# Mutations in a minibinder against a Caldicellulosiruptor anti-sigma factor antagonist

The target was an anti-sigma factor antagonist from Caldicellulosiruptor: MDFEAIIMEGTLILKIKGELDQYNADRYRLRFDMKIVSPEVQKVVIDISELSFMDSSGVGFLVGRFRTAKAFAKELVLVCNSNYINKLLSTCGIEKLIKKYTTIEEALS

The starting design was a minibinder of 76 residues: MPLSPANAKSDAREAISILKAELAMVKADPGDKEKRRRLRSAFGLFMDVIGPSPTYQRNLTPETKRVIAEIKRVLA

The site was mostly helical. The target offered nonpolar surface at Leu30, Met34, Pro39 and Phe72, with positive charge alongside at Arg27, Arg31 and Lys35. The binder met it mainly with its first two helices. Every structure and every effect described here was computed rather than measured. Each mutant was compared with the reference, meaning the best design up to that point.

1. M1W, S41L, L45V and F46M together were predicted to impair binding severely. Binder Met1 had rested on target Tyr23, while binder Ser41, Leu45 and Phe46 covered target Met34 and Phe72. The mutant could not be placed reliably. Reshaping so much of helix 2 may have spoiled the fit, but no single mutation could be blamed.

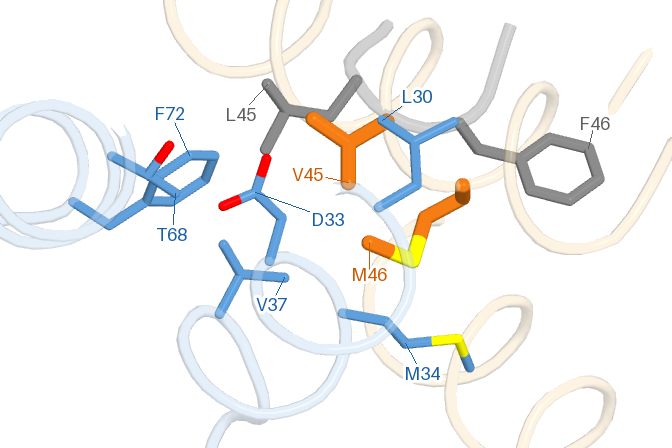
L45V and F46M are shown near target Met34 and Phe72, with old side chains gray, new ones orange and target residues blue. The close-ups each come from a single predicted structure, whose polar contacts are dashed; some don't hold up in repeat predictions, and the text doesn't count them.

2. The calculation strongly disfavored M1R, P2L, E22K and F46M. Binder Met1 and, marginally, Pro2 had met target Tyr23, while binder Glu22 and Phe46 lay on target Pro39 and Met34, respectively. No dependable arrangement emerged. One possible cause was the extra positive charge brought to an already basic site.

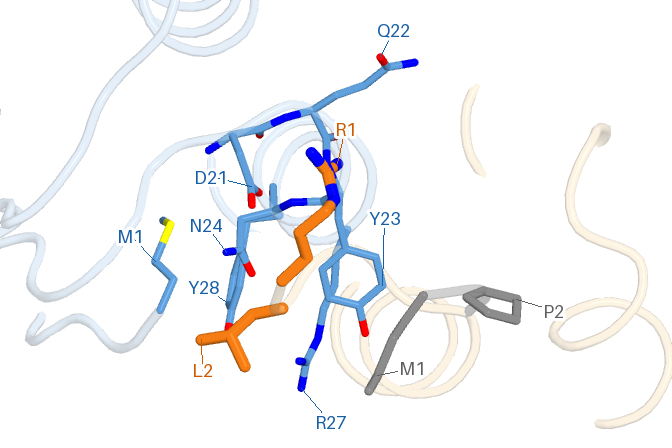
M1R and P2L are overlaid on the reference pose near target Tyr23 and Arg27.

3. P2I with L19K underperformed badly in silico. Binder Pro2 had only grazed target Tyr23, as had binder Leu19 target Met34, so the old contacts hardly explained why the docking became uncertain. A lysine beside nonpolar surface may have been costly.

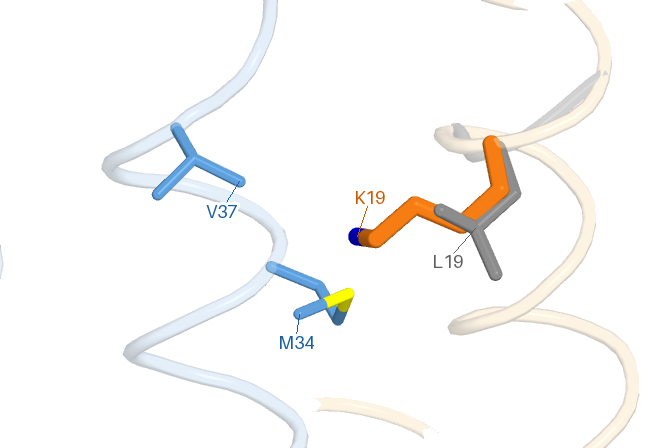
L19K is superimposed on the reference pose beside target Met34 and Val37.

4. D11L alone was predicted to be very damaging. In helix 1, binder Asp11 had lain against target Arg31 and formed a salt bridge with it. Leucine offers neither charge nor side-chain hydrogen bonds, which may be why the mutant found no convincing placement.

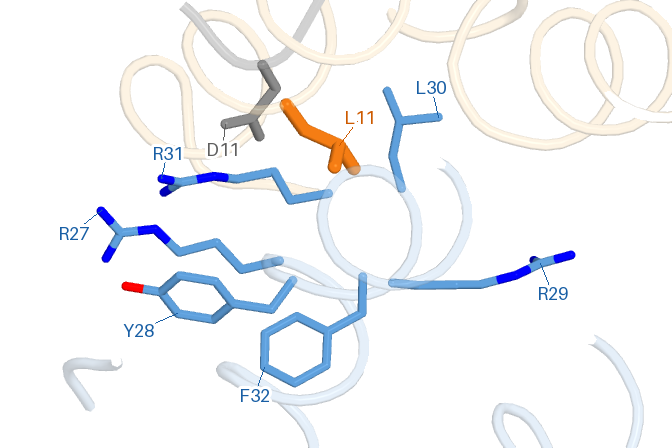
D11L is laid onto the reference pose near target Arg27 and Arg31.

5. M1P with E22Y was predicted to improve binding greatly, and this mutant became the reference. Where binder Glu22 had simply touched target Pro39, Tyr22 also reached target Phe72 and hydrogen-bonded to the backbone of target Val37. Binder Pro1 met target Asp26, whereas Met1 had met target Tyr23. The whole binder shifted, so that its Arg37 gained a hydrogen bond to the backbone of target Ala71 and its Glu14 lost the salt bridge to target Arg31. An aromatic ring plausibly suited the nonpolar patch better than a carboxylate, although neither mutation was tested alone.

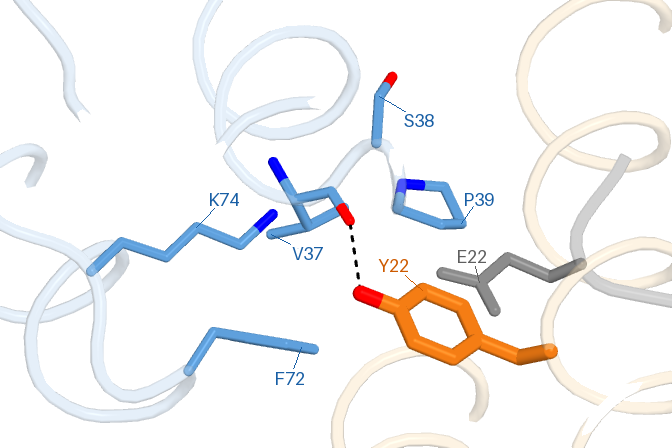
E22Y is shown with target Val37, Pro39 and Phe72.

6. A42G outperformed the reference in silico and was carried forward. In helix 2, binder Ala42 had pressed on target Phe72, whereas glycine only brushed that ring and target Met34. Elsewhere, binder Pro1 gained a backbone hydrogen bond to target Tyr23, and target Arg27 gained packing from binder Leu3 and a salt bridge from binder Asp11. Removing a methyl group may have let the binder settle differently.

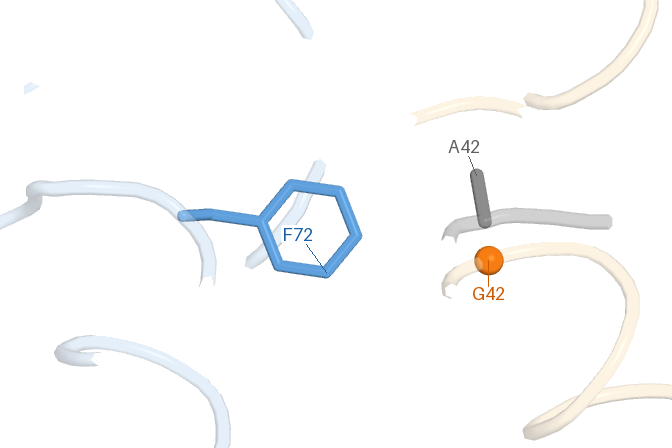
A42G is shown beside target Phe72.

7. D11S was disfavored by the calculation. Binder Asp11 had been pairing with target Arg27 and Arg31, but serine made only glancing contact with target Leu30 and Arg31. It was probably too short to make up for the missing charge.

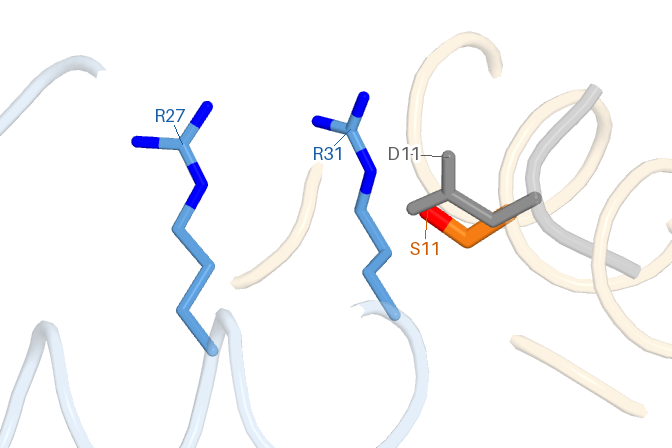
D11S is shown with target Arg27 and Arg31.

8. L3D, N7T, Y22F and R38F were predicted to be highly damaging as a set. Binder Leu3 and, faintly, Asn7 had touched target Arg27. Binder Tyr22 and Arg38 had hydrogen-bonded to the target backbone at Val37 and Phe72, respectively. Phenylalanine side chains cannot make those bonds, which perhaps contributed to the lack of a credible complex.

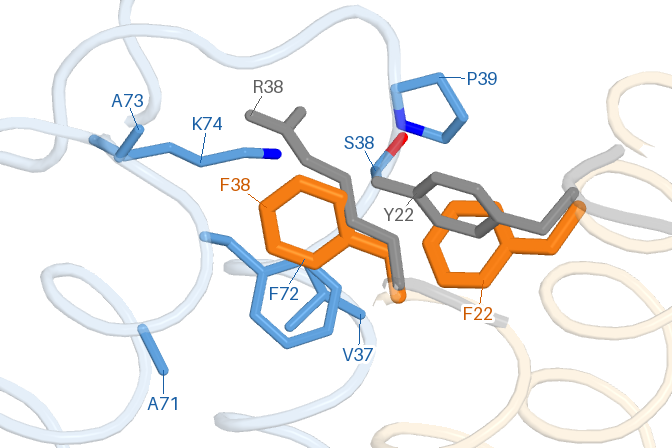
Y22F and R38F are overlaid on the reference pose near target Val37, Pro39 and Phe72.

9. R38E by itself was predicted to impair binding sharply. From helix 2, binder Arg38 had lain along target Phe72 and hydrogen-bonded to its backbone. The mutant's position was unresolved. Glutamate is shorter and cannot donate a hydrogen bond to a carbonyl, so it probably filled neither role.

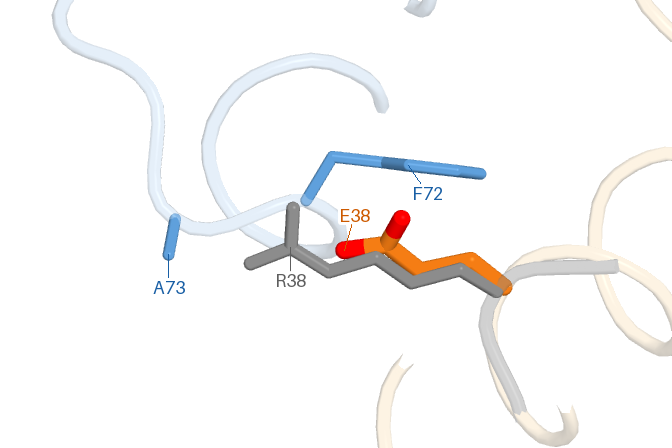
R38E is laid onto the reference pose beside target Phe72 and Ala73.

10. Y22L underperformed by a wide margin in silico. Binder Tyr22 had spanned target Pro39 and Phe72 while bonding to the backbone of target Val37. Leucine gave no trustworthy pose, suggesting that this particular reference relied on the ring, its hydroxyl or both.

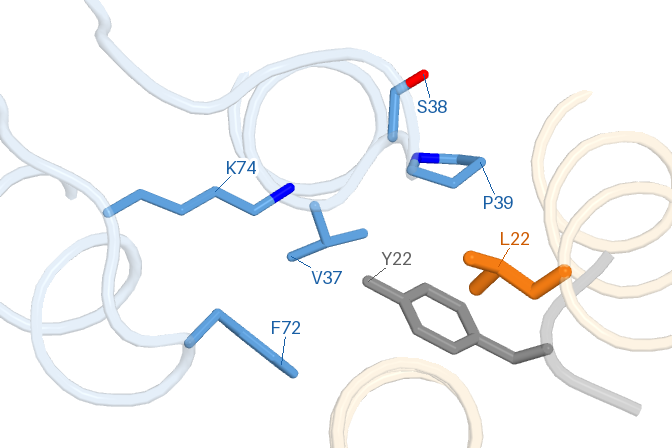
Y22L is shown with target Val37, Pro39 and Phe72.

11. D11Q was predicted to be tolerated, with no real change, and the reference stood. Binder Gln11 gave up the salt bridges to target Arg27 and Arg31 but still lay against the latter. Set beside leucine and serine, this suggested that a polar side chain with enough reach could stand in for the charge.

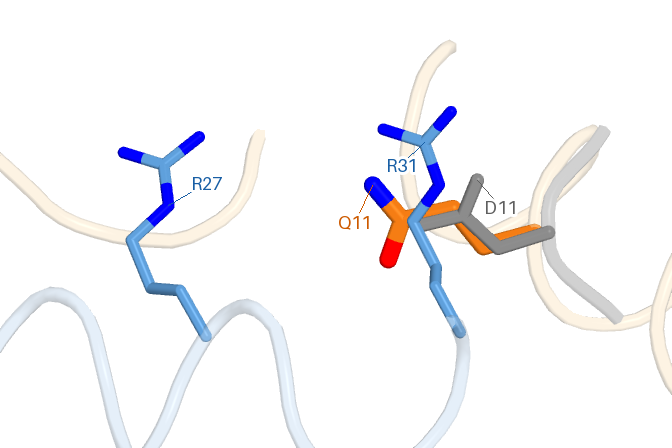
D11Q is shown next to target Arg27 and Arg31.

12. E14A, A15G, L19V and L45I were heavily disfavored by the calculation. Binder Glu14 had paired with target Lys35, and binder Ala15, Leu19 and Leu45 had all touched target Met34. No reliable new contacts could be read. Lost charge, altered packing and a helix loosened by glycine were all possible causes.

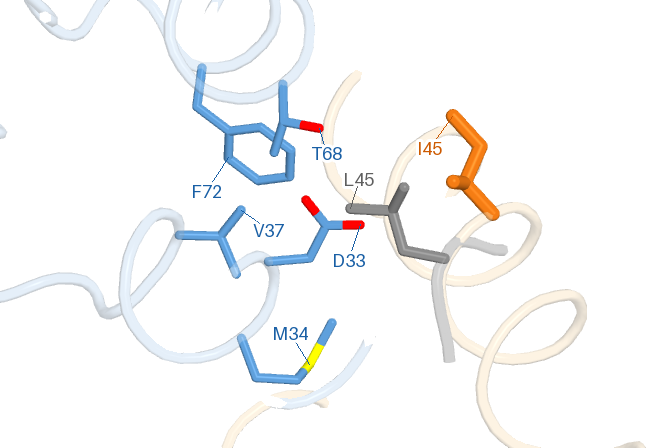
L45I is superimposed on the reference pose near target Asp33 and Met34.

13. E14Q with L45N was predicted to impair binding greatly. Glutamine removed the charge that binder Glu14 had offered target Lys35, and asparagine put a polar group where binder Leu45 had covered target Asp33 and Met34. Either could have accounted for the poorly defined complex.

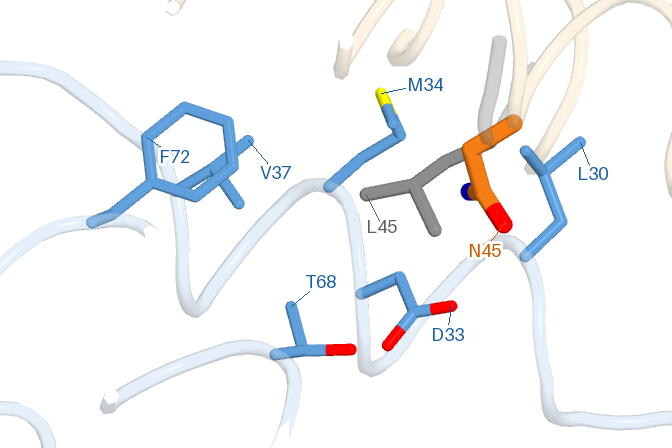
L45N is overlaid on the reference pose near target Asp33, Met34 and Val37.

14. The calculation favored I18V, which gave the next reference. In helix 1, binder Ile18 had touched target Met34 and Ser38. Valine kept those contacts and added target Val37, while binder Glu14 regained its salt bridge to target Arg31 and binder Tyr22 left target Phe72. The smaller side chain may have let the helix sit more snugly.

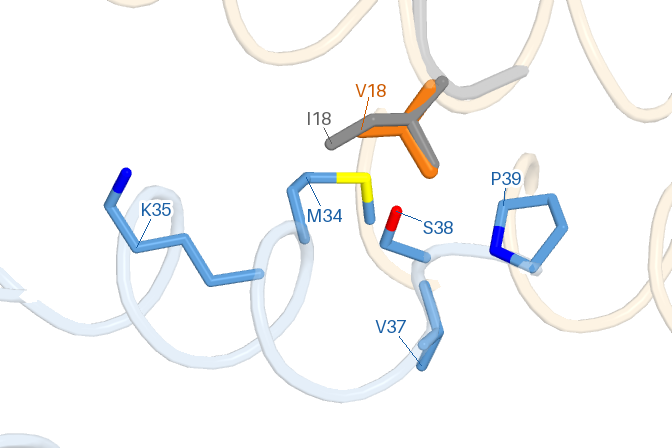
I18V is shown with target Met34, Val37 and Ser38.

15. P5D with I50V made essentially no difference in silico and was not kept. Binder position 5 had no lasting contact with the target as either residue. Binder Ile50 had rested on target Leu30, which valine only skimmed, so that contact appeared dispensable.

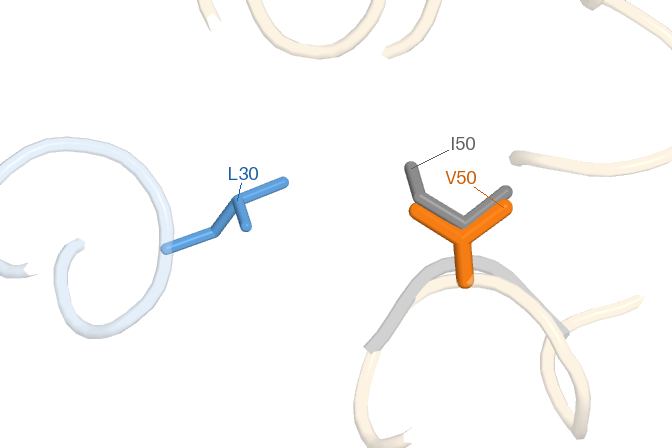
I50V is shown beside target Leu30.

16. E14F was predicted to be severely damaging. Binder Glu14 had formed salt bridges with target Arg31 and Lys35, and with phenylalanine the binder could not be located with confidence. A bulky, uncharged ring was presumably a poor partner for those basic side chains.

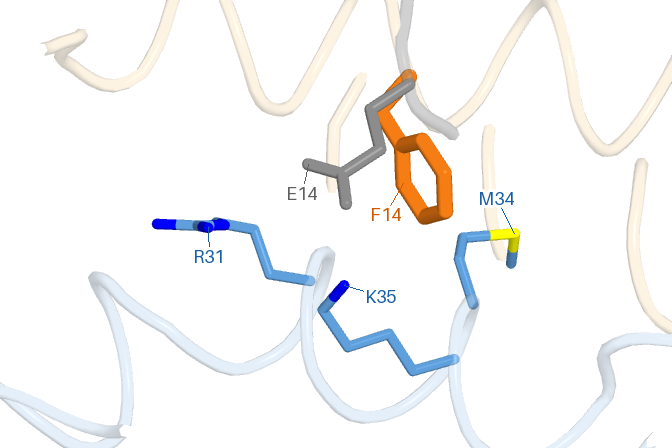
E14F is laid onto the reference pose near target Arg31, Met34 and Lys35.

17. A15V, V18L, S41K and I50V together greatly underperformed the reference in silico. Binder Ala15 and Val18 had sat against target Met34, binder Ser41 against target Phe72, and binder Ile50 against target Leu30. The new geometry was uncertain. Since I50V had been tolerated earlier, crowding by the three larger side chains seemed the likelier cause.

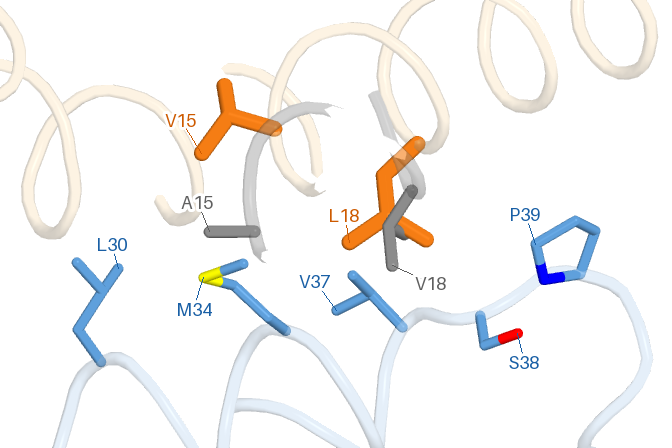
V18L and A15V are shown with target Leu30, Met34 and Val37.

18. Y22L, G42A, I50V and T64Q were predicted to be advantageous together, and all were carried forward. Binder Leu22 stayed on target Pro39 but lost tyrosine's hydrogen bond to target Val37, and binder Ala42 restored packing on target Phe72. Binder Val50 only grazed target Leu30, while binder position 64, in helix 4, had no steady contact before or after. Binder Pro1, Asn7 and Glu14 gained packing on target Tyr23, Arg27 and Lys35, respectively. Y22L alone had been strongly disfavored, so its effect apparently depended on context, perhaps on binder Val18 or Ala42. The contacts did not settle the matter.

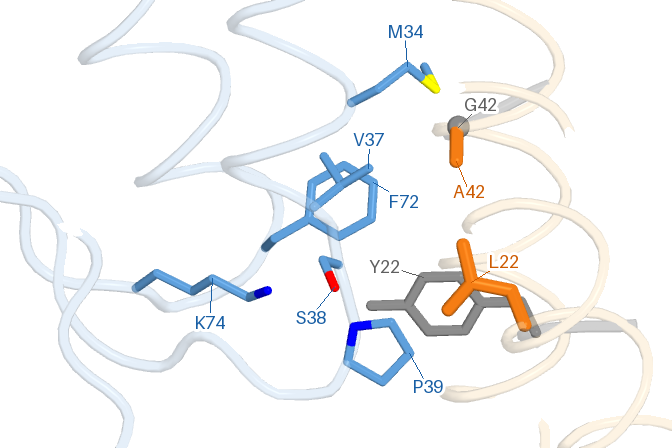
Y22L and G42A are shown with target Val37, Pro39 and Phe72.

19. N7D, S10T, D11P and F46N were strongly disfavored by the calculation. Binder Asn7, Ser10 and Asp11 had made a polar network with target Arg27 and Arg31, and binder Phe46 had covered target Leu30. No clear binding mode remained. Proline may have distorted helix 1, and asparagine may have cost nonpolar packing, but the effects could not be separated.

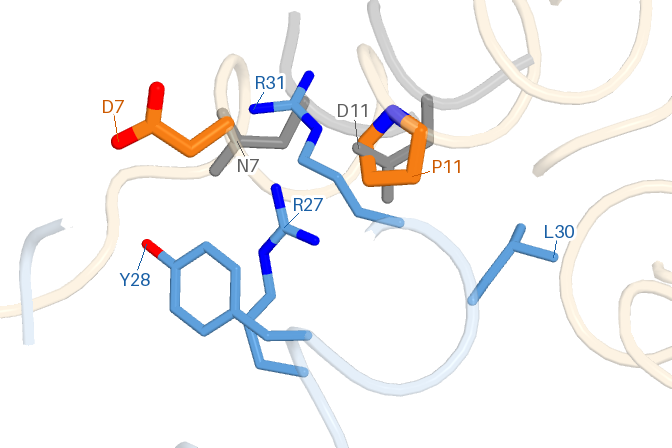
N7D and D11P are overlaid on the reference pose near target Arg27 and Arg31.

The best design overall was mutant 18, which was predicted to bind far better than the start and differed from it by M1P, I18V, E22L, I50V and T64Q: PPLSPANAKSDAREAISVLKALLAMVKADPGDKEKRRRLRSAFGLFMDVVGPSPTYQRNLTPEQKRVIAEIKRVLA

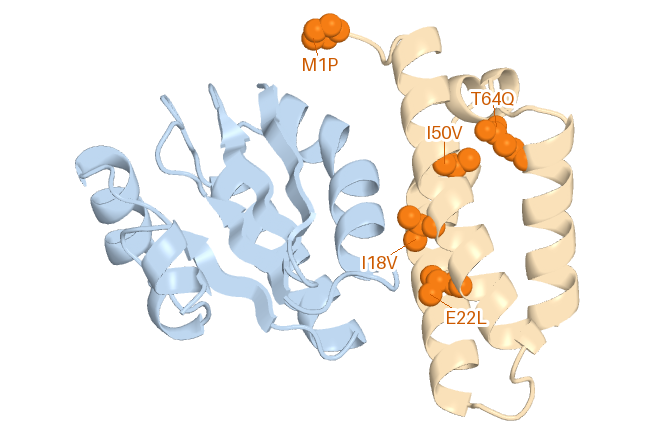
The whole final complex is shown with the target pale blue, the binder pale orange and the side chains that differ from the start as orange spheres.

Taken together, the predictions favored a binder that met target Arg27, Arg31 and Lys35 with acidic or polar side chains from helix 1. That meant glutamate at binder position 14 and aspartate or glutamine at 11. Over target Met34 they favored compact nonpolar residues, with alanine retained at binder position 15 and valine preferred to isoleucine at 18. Target Pro39 was served by tyrosine at binder position 22, or by leucine in the final context only.

On helix 2, the favored designs kept binder Arg38 against target Phe72 and its backbone, with a small residue, glycine or alanine, at binder position 42. They also kept binder Leu45 and Phe46 over the target helix around Leu30 and Asp33, although those positions were changed only in combinations. The predictions argued against large hydrophobic residues at binder positions 11 and 14, serine at 11 and a reversed charge at 38, and more tentatively against added bulk at 15, 18 and 41.